A tyrosine on a loop near the C-terminus marks this site on Faa4p, a long chain fatty acid-CoA synthetase from Mycobacteriaceae. The loop, otherwise made of glycine, isoleucine and proline, follows a helix bearing exposed glutamates. The binder is an antibody Fv.

Target sequence: MPMQPTLRRAQSLRSSRTHRKSFPTIGQSFDIEVTRETSGWLIRIPEIGGVTRARHRATVELAAREYIAERTGIPIGYIAIFVARETG

Starting Fv: VH: QVQLVQSGAEVKKPGSSVKVSCKASGGSLYKYLISWVRQAPGQGLEYLGYIFQALGIINYNEKFKGRVTITADKSTSTAYMELSSLRSEDTAVYYCARLSGLDGGGDGPFDVWGQGTMVTVSS VL: DVVMTQSPLSLPVTLGQPASISCRSSQSLLFENGNNYLNWFQQRPGQSPRRLIYKASNRASGVPDRFSGSGSGTDFTLKISRVEAEDVGVYYCMQGHDVPITFGQGTKLEIK

This is the structural model for those sequences.
């Protein structure tokens, strides 16, 4: 049985996500580091050496998924986000 | 200019396995997503899976129930797709493709496709 | 699985005339960011496929501007404003929204 080596990482003891509908989450897991800026949020994606931004904290994970999909070609429905660090 | 060159046509018996190679010429596969897609004669395209070697990411279409194995060798710039327990319905042209998102300097996706490998499974 | 249904499956067109191909998905391809993750591919006779359109309406690099995509949610259209001889082939829609990735059955475009 082929297994995707990163699928289960998203289910570890990470972040304040409190309720998920599926377990394990199907997709490629990416850790992000987010930092508050004057007018938005800086999003670092170390695994691909990527940086992007979102205006509102509520849209940070969506902005990260879009950036990763466009940068890597991985279908957006396969991308899971974990906020590994949040500053500010 | 990167090209993807695939291994030659194969004729296989039901129940056996086939391993198709996909070698980058003029570039590398390591930092790109490499997808595998097949096309049965006179039929449409069907996704098998992908590998992104630099990130350690592999994804498979669950339809094949673990019959597909995708690997890559960085030193030879070659990706492989192996399909086991072959059936007559696995007769198809198998393609590898680099389906990168932003390779073209901000112009959107720039895909590179292999020439295809015909696999015939004869009873 | 998300089912992709193309119409028509065969499309004879007079050279120089417009062509239109429909693709319908069994589930919405509109993602929370406002984008529709729908692609169009072209496969010329004897050749490998190539991407024409991504995110429903964006032309891929090197694709002529006579190709355009539109639509949202579950209904999508590929248009060719003036069909040229080199446009003969099979056209596929593909959804990149959900697991697994799925293709339409294809639309064979022919010159009459």
């Amino acid at each position: 049985m082929p297994m995707q080596p990163t699928l289960r990482r998203a289910q570890s003891l990470r972040s304040s996500r409190t309720h998920r509908k599926s377990f394990p989450t199907i997709g490629q897991s990416f850790d992000i580091e987010v930092t508050r800026e004057t007018s938005g949020w800086l999003i670092r994606i170390p695994e691909i050496g990527g940086v992007t931004r979102a205006r509102h904290r509520a849209t940070v994970e969506l902005a990260a998924r879009e950036y990763i999909a466009e940068r890597t070609g991985i279908p957006i429905g396969y991308i899971a986000i974990f906020v590994a660090r949040e500053t500010g | 200019q990167v090209q993807l060159v695939q291994s030659g046509a194969e004729v296989k018996k039901p129940g056996s396995s086939v391993k198709v190679s996909c070698k980058a010429s003029g570039g590398s596969l390591y930092k790109y997503l490499i997808s595998w897609v097949r096309q049965a004669p006179g039929q449409g395209l069907e996704y098998l899976g992908y590998i992104f070697q630099a990130l350690g990411i592999i994804n498979y279409n669950e339809k094949f129930k673990g019959r597909v194995t995708i690997t890559a060798d960085k030193s030879t710039s070659t990706a492989y797709m192996e399909l086991s327990s072959l059936r007559s319905e696995d007769t198809a042209v198998y393609y590898c493709a680099r389906l990168s998102g932003l390779d073209g300097g901000g112009d959107g996706p720039f895909d590179v496709w292999g020439q295809g490998t015909m696999v015939t499974v004869s009873s | 699985d998300v089912v992709m249904t193309q119409s028509p499956l065969s499309l004879p067109v007079t050279l120089g005339q417009p062509a239109s191909i429909s693709c319908r998905s069994s589930q919405s391809l509109l993602f929370e960011n406002g984008n529709n993750y729908l692609n169009w591919f072209q496969q010329r006779p004897g050749q490998s496929p190539r991407r024409l359109i991504y995110k429903a309406s964006n032309r891929a690099s090197g694709v002529p501007d006579r190709f355009s995509g539109s639509g949202s949610g579950t209904d999508f259209t590929l248009k060719i404003s003036r069909v040229e001889a080199e446009d003969v082939g099979v056209y596929y829609c593909m959804q990149g929204h959900d697991v697994p990735i799925t293709f339409g059955q294809g639309t064979k475009l022919e010159i009459k």

The structures, and the effect of each swap, are inferred from computation rather than measured. Numbering is sequential along each chain and follows no antibody scheme.

At the start, target Tyr78 lies against heavy-chain Tyr50 and Asn59 and light-chain Val99. Light-chain Phe31 and Tyr37 touch target Ile76, while light-chain Lys55 pairs with Glu66 and Glu70 on the target helix. Each round is compared with the parent sequence, meaning the best design so far.

## Round 1: light-chain H97V

Light-chain H97V, in CDR-L3, is predicted to improve binding. Histidine and valine both make a main-chain hydrogen bond to target Gly77, so the differences lie around them. Light-chain Gly96 gains a backbone bond to target Ile76 and light-chain Phe31 reaches Gly77, while heavy-chain Leu102 loses its backbone bond to target Glu70. Valine may let CDR-L3 settle better against the target loop, and it joins the parent sequence.

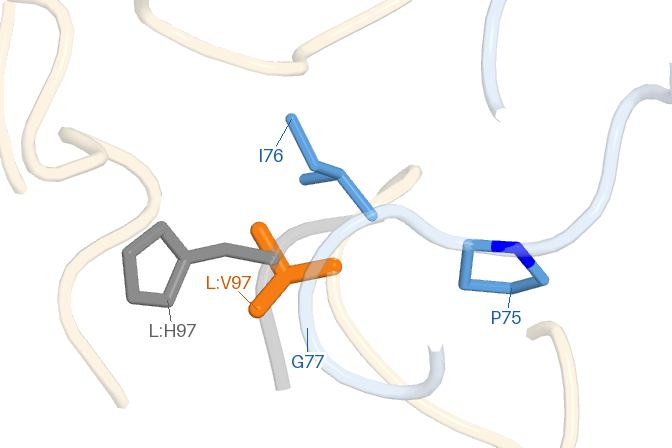
Light-chain H97V beside target Pro75, Ile76 and Gly77, with the old side chain in gray, the new one in orange and the target in blue. These views use one predicted model apiece and draw its polar contacts as dashes; the text counts only contacts that most of the models share.

## Round 2: light-chain F31L

With light-chain F31L, predicted binding is weaker. The CDR-L1 phenylalanine spans Leu62 and Arg65 on the target helix and Ile76 and Gly77 beyond it, whereas leucine reaches only Ile76. The Fv shifts, and light-chain Glu32 leaves target Leu62. A new hydrogen bond from light-chain Tyr37 to target Glu66 apparently cannot make up for the broad face of the ring, so phenylalanine stays.

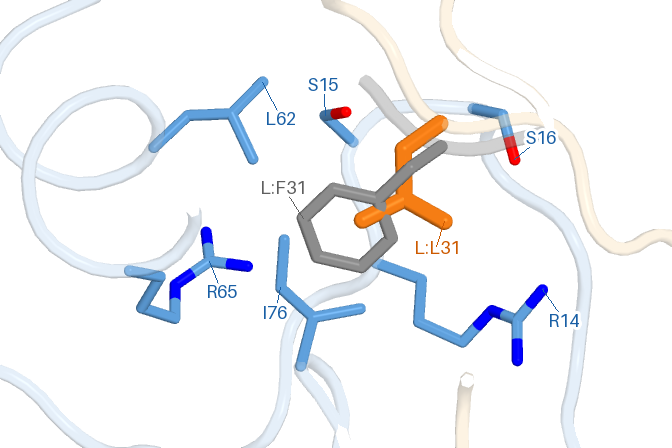
Light-chain F31L near target Leu62, Arg65 and Ile76, with the old binder superposed on the new pose.

## Round 3: heavy-chain L33V

Heavy-chain L33V, in CDR-H1, scores far below the parent sequence. Leucine rests on target Thr72 and Ile74. In a shifted pose, valine keeps both, adds Gly73 and makes a backbone bond to Thr72. Hydrogen bonds to target Glu66 and Glu70 appear elsewhere, though light-chain Glu32 loses target Leu62. These contacts do not explain so large a drop, and leucine is kept.

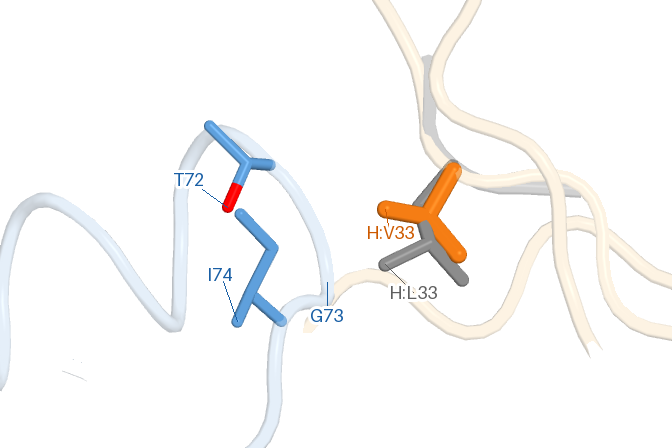
Heavy-chain L33V by target Thr72, Gly73 and Ile74, with the old binder superposed on the new pose.

## Round 4: light-chain E32K

The calculation strongly disfavors light-chain E32K. Glutamate in CDR-L1 lies against target Leu62, but with lysine the Fv cannot be placed reliably. Target Arg65 is nearby, so the charge reversal may turn an attraction into a repulsion, although the glutamate shows no salt bridge to it. The swap is dropped.

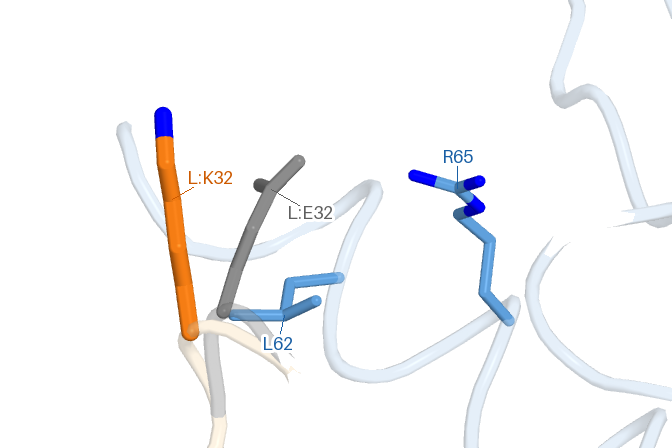
Light-chain E32K laid onto the parent's pose, near target Leu62 and Arg65.

## Round 5: heavy-chain F52L

Predicted affinity is higher with heavy-chain F52L, in CDR-H2. Both side chains sit against target Thr72, and the Fv moves without gaining or losing contacts elsewhere. The contacts therefore say little about the cause, though a smaller, more flexible nonpolar group may fit more easily against the end of the helix. Leucine is carried forward.

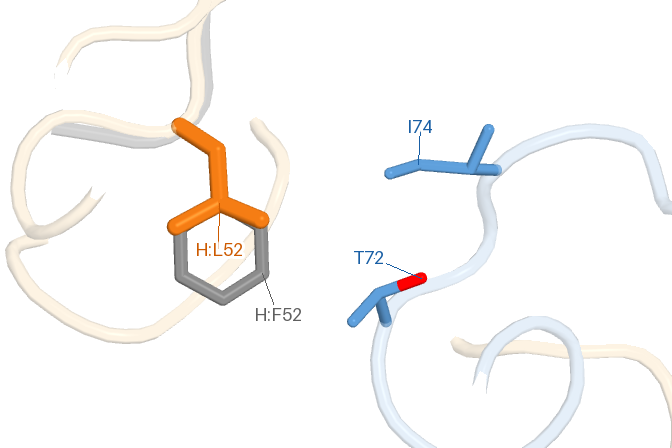
Heavy-chain F52L next to target Thr72 and Ile74, with the old binder superposed on the new pose.

## Round 6: heavy-chain D103N

Heavy-chain D103N leaves predicted binding about the same. Neither aspartate nor asparagine at this CDR-H3 position has a consistent partner on the target. The pose moves, but the charge seems to matter little, and the parent sequence stands.

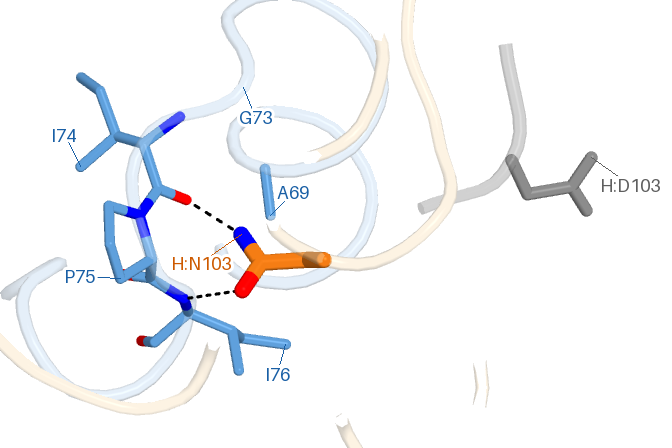
Heavy-chain D103N with target Ala69 and Gly73 through Ile76, the old binder superposed on the new pose.

## Round 7: heavy-chain I58M and light-chain Y37L

Together, heavy-chain I58M and light-chain Y37L are predicted to impair binding severely. In the parent, heavy-chain Ile58 has no stable contact, while light-chain Tyr37 leans on target Ile76. The variant gives no trustworthy complex. Loss of the tyrosine ring is the more obvious suspect, but neither swap is tested alone, and both are discarded.

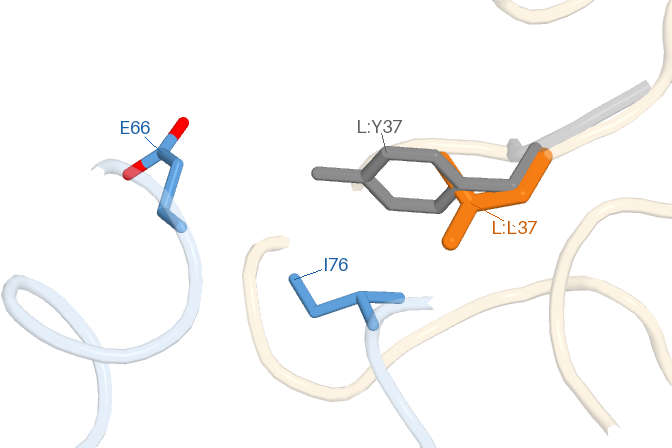
Light-chain Y37L laid onto the parent's pose, near target Glu66 and Ile76.

## Round 8: heavy-chain D103G

Heavy-chain D103G scores about level with the parent sequence. Glycine, like aspartate, makes no lasting contact with the target. Taken with the asparagine result, this suggests that the side chain contributes little here. Aspartate remains.

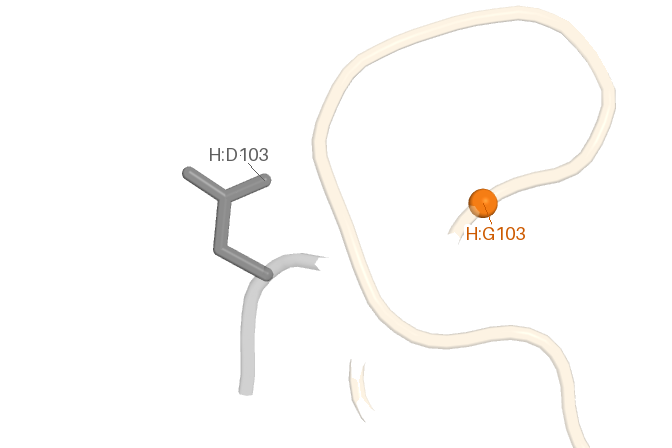
Heavy-chain D103G, with the old binder superposed on the new pose and no target residue close enough to draw.

## Round 9: heavy-chain L33Y and light-chain G96A

Combining heavy-chain L33Y with light-chain G96A makes predicted affinity much lower. In the parent, the leucine covers target Thr72, Gly73 and Ile74, and the glycine bonds to the backbone of target Ile76. The variant has no dependable pose. Both swaps add bulk close to the target's main chain, so either could crowd it. Their effects cannot be separated, and neither is kept.

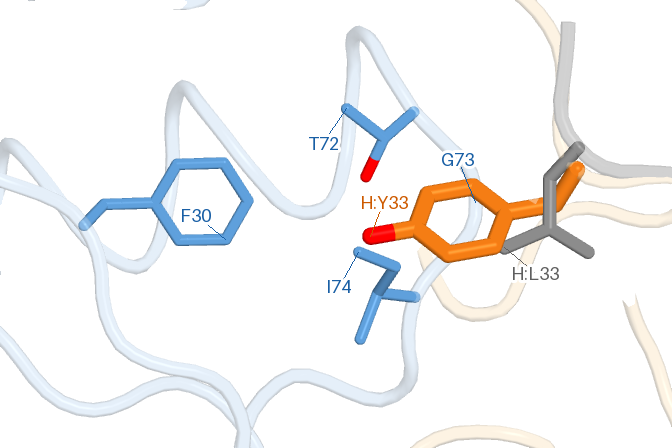
Heavy-chain L33Y laid onto the parent's pose, among target Phe30, Thr72, Gly73 and Ile74.

## Round 10: heavy-chain L52E

Heavy-chain L52E is heavily disfavored by the calculation. Leucine lies on target Thr72, whereas glutamate leaves the placement of the Fv uncertain. Since phenylalanine and leucine are both accommodated, the likely cost is burying a charge beside target Thr72 and Ile74 with nothing to balance it. Leucine stays.

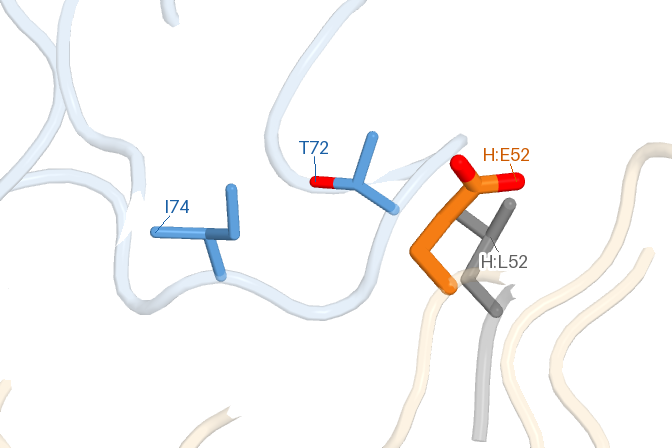
Heavy-chain L52E beside target Thr72 and Ile74.

## Round 11: light-chain V97Y

Predicted binding is essentially unchanged by light-chain V97Y. Tyrosine keeps the backbone bond to target Gly77 and adds packing against Ile76 and Gly77. In exchange, hydrogen bonds are lost from heavy-chain Asn59 to target Tyr78 and from light-chain Gly96 to Ile76, and light-chain Phe31 leaves Gly77. The changes seem to cancel, so valine is retained. Because a large ring is tolerated, size alone is unlikely to explain valine's advantage over histidine.

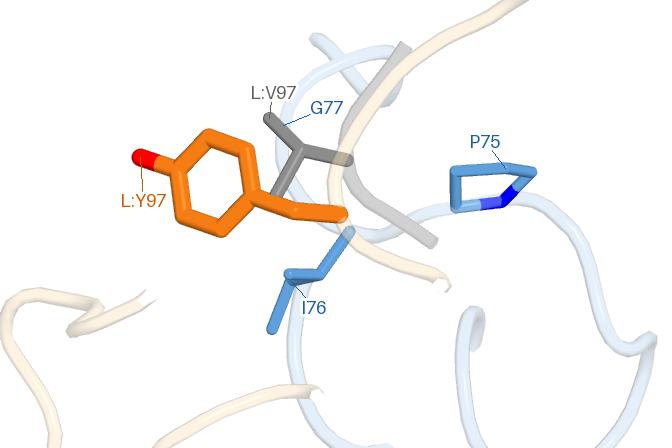
Light-chain V97Y alongside target Pro75, Ile76 and Gly77.

## Round 12: heavy-chain L99S and S100G

The paired heavy-chain swaps L99S and S100G score far above the parent sequence. The old CDR-H3 residues only graze target Gly73, and the new ones do little more, with serine brushing Thr72 and Gly73 and glycine skimming Glu70 through Gly73.

The larger change is next door. As the pose shifts, heavy-chain Gly101 and Leu102 both form main-chain hydrogen bonds with target Arg71, and Leu102 reaches target Ile48, while heavy-chain Leu33 gives up target Ile74. Less bulk and more backbone freedom plausibly let CDR-H3 lie along the end of the helix. Neither swap can be credited alone, and both enter the parent sequence.

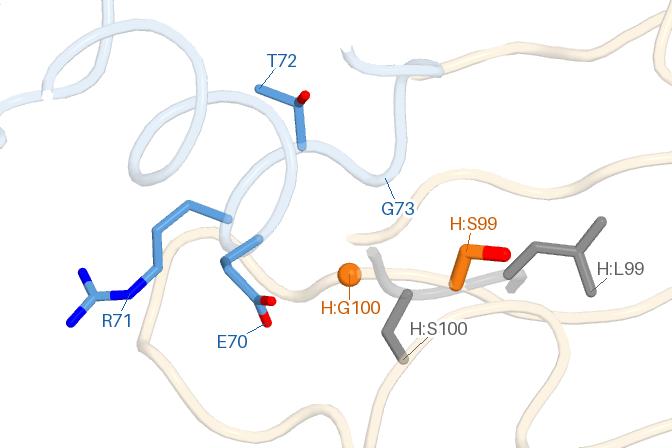
Heavy-chain L99S and S100G facing target Glu70, Arg71, Thr72 and Gly73.

## Round 13: heavy-chain L102F

Heavy-chain L102F is predicted to impair binding. Leucine fits among target Ile48, Arg71 and Thr72. Phenylalanine keeps Ile48 and Arg71, including the main-chain pairing, but loses Thr72 and a further hydrogen bond to Arg71. Although heavy-chain Leu33 regains target Ile74, the flat ring seems to suit this niche less well, and the swap is set aside.

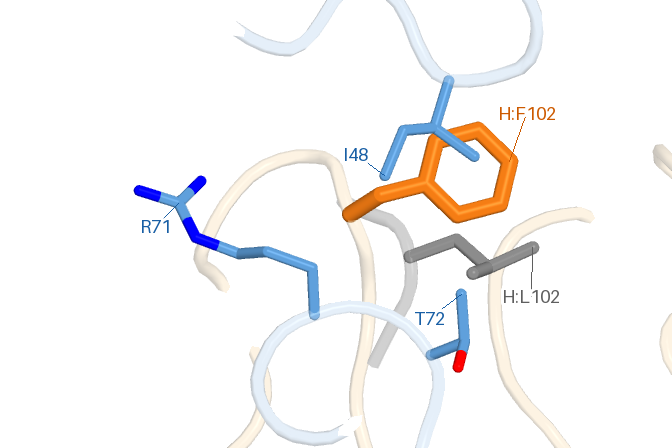
Heavy-chain L102F against target Ile48, Arg71 and Thr72.

## Round 14: heavy-chain L55V

The calculation is roughly indifferent to heavy-chain L55V. Leucine in CDR-H2 contacts target Phe30 and Ile48, while the shorter valine only just reaches Glu47 and Ile48. That packing appears to be dispensable, but with no gain the parent sequence is unchanged.

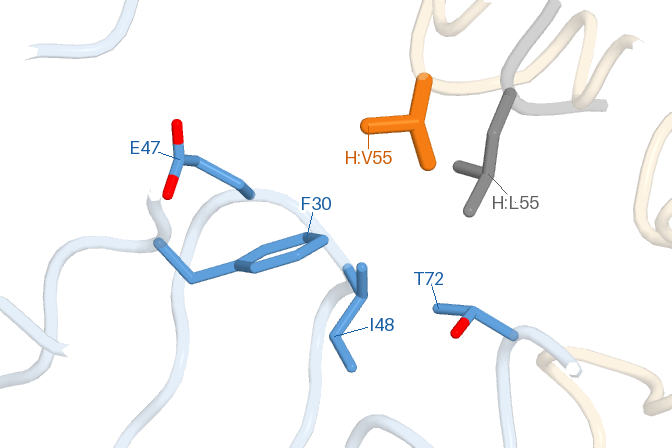
Heavy-chain L55V near target Phe30, Glu47, Ile48 and Thr72.

## Round 15: heavy-chain L55I

With heavy-chain L55I, predicted affinity holds about steady. Isoleucine preserves the contacts with target Phe30 and Ile48 and adds Pro5. Extra packing here seems to count for as little as reduced packing does, and leucine remains.

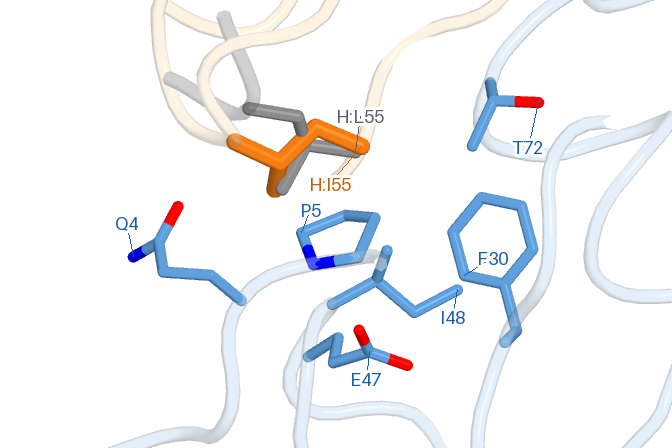
Heavy-chain L55I with target Pro5, Phe30, Ile48 and their neighbors.

## Round 16: heavy-chain G101H

Heavy-chain G101H scores on a par with the parent sequence. Histidine makes the same backbone bond to target Arg71 as glycine, though heavy-chain Leu102 no longer packs against that arginine. An interaction made through the main chain probably explains the tolerance for a larger residue. Glycine is kept.

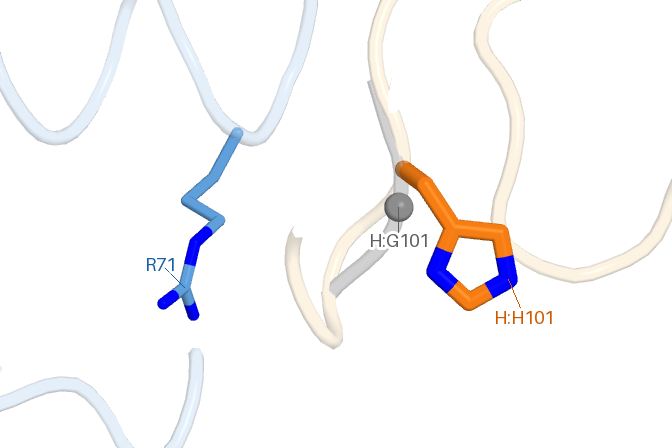
Heavy-chain G101H next to target Arg71.

## Round 17: light-chain F31Q

Predicted binding is much weaker with light-chain F31Q. Phenylalanine bridges target Leu62, Ile76 and Gly77, but glutamine holds only Leu62. The Fv shifts, heavy-chain Leu102 loses its packing and main-chain pairing with target Arg71, and light-chain Val97 loses a backbone bond to target Tyr78. Together with the leucine result, this suggests that the ring helps set the position of the whole Fv. The swap is not adopted.

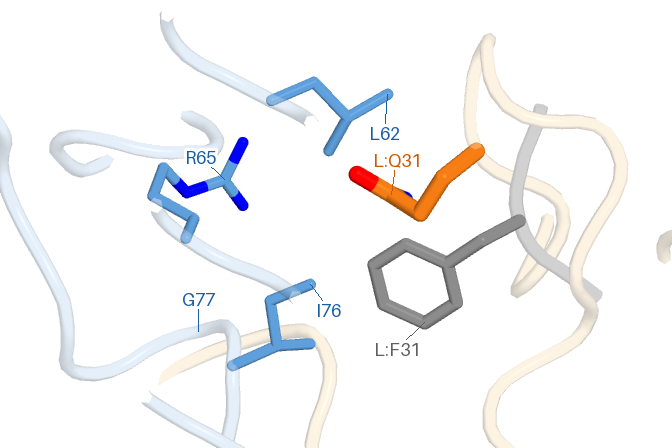
Light-chain F31Q among target Leu62, Arg65, Ile76 and Gly77.

## The best design

The top-ranked variant is that of round 12, carrying light-chain H97V and heavy-chain F52L, L99S and S100G. It scores far above the starting Fv, and its interface is predicted with confidence.

Final Fv: VH: QVQLVQSGAEVKKPGSSVKVSCKASGGSLYKYLISWVRQAPGQGLEYLGYILQALGIINYNEKFKGRVTITADKSTSTAYMELSSLRSEDTAVYYCARSGGLDGGGDGPFDVWGQGTMVTVSS VL: DVVMTQSPLSLPVTLGQPASISCRSSQSLLFENGNNYLNWFQQRPGQSPRRLIYKASNRASGVPDRFSGSGSGTDFTLKISRVEAEDVGVYYCMQGVDVPITFGQGTKLEIK

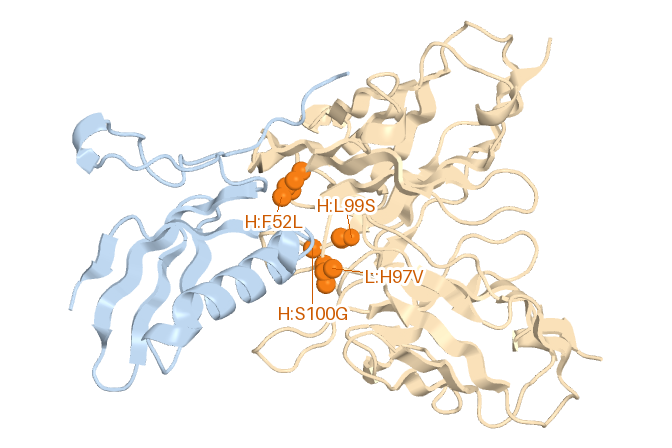
The whole final complex, with the target in pale blue, the binder in pale orange and the side chains that differ from the start as orange spheres.

## What this target wants

The predictions favor a binder that pairs with the target's backbone and surrounds those bonds with well-fitted nonpolar side chains. On the light-chain side, they favor an aromatic ring at position 31 across target Leu62, Ile76 and Gly77, glutamate over lysine at 32, and valine or tyrosine at 97. In the best design, light-chain Gly96 and Val97 bond to the target backbone from Ile76 to Tyr78, with light-chain Tyr37, Val99 and Ile101 packed alongside. Light-chain Asn33, Asn35 and Lys55 meet the helix glutamates, though no swap tests them.

On the heavy-chain side, the predictions favor leucine at 33, 52 and 102, around target Arg71 to Gly73. They also favor the small pair Ser99 and Gly100, with which CDR-H3 bonds to the Arg71 backbone. Heavy-chain 55 accepts any aliphatic residue tried, and 101 and 103 tolerate the swaps made there.

The changes to avoid are a smaller or polar residue at light-chain 31, a positive charge at light-chain 32, a negative charge at heavy-chain 52, valine at heavy-chain 33 and phenylalanine at heavy-chain 102. Heavy-chain I58M with light-chain Y37L, and heavy-chain L33Y with light-chain G96A, are strongly disfavored as pairs.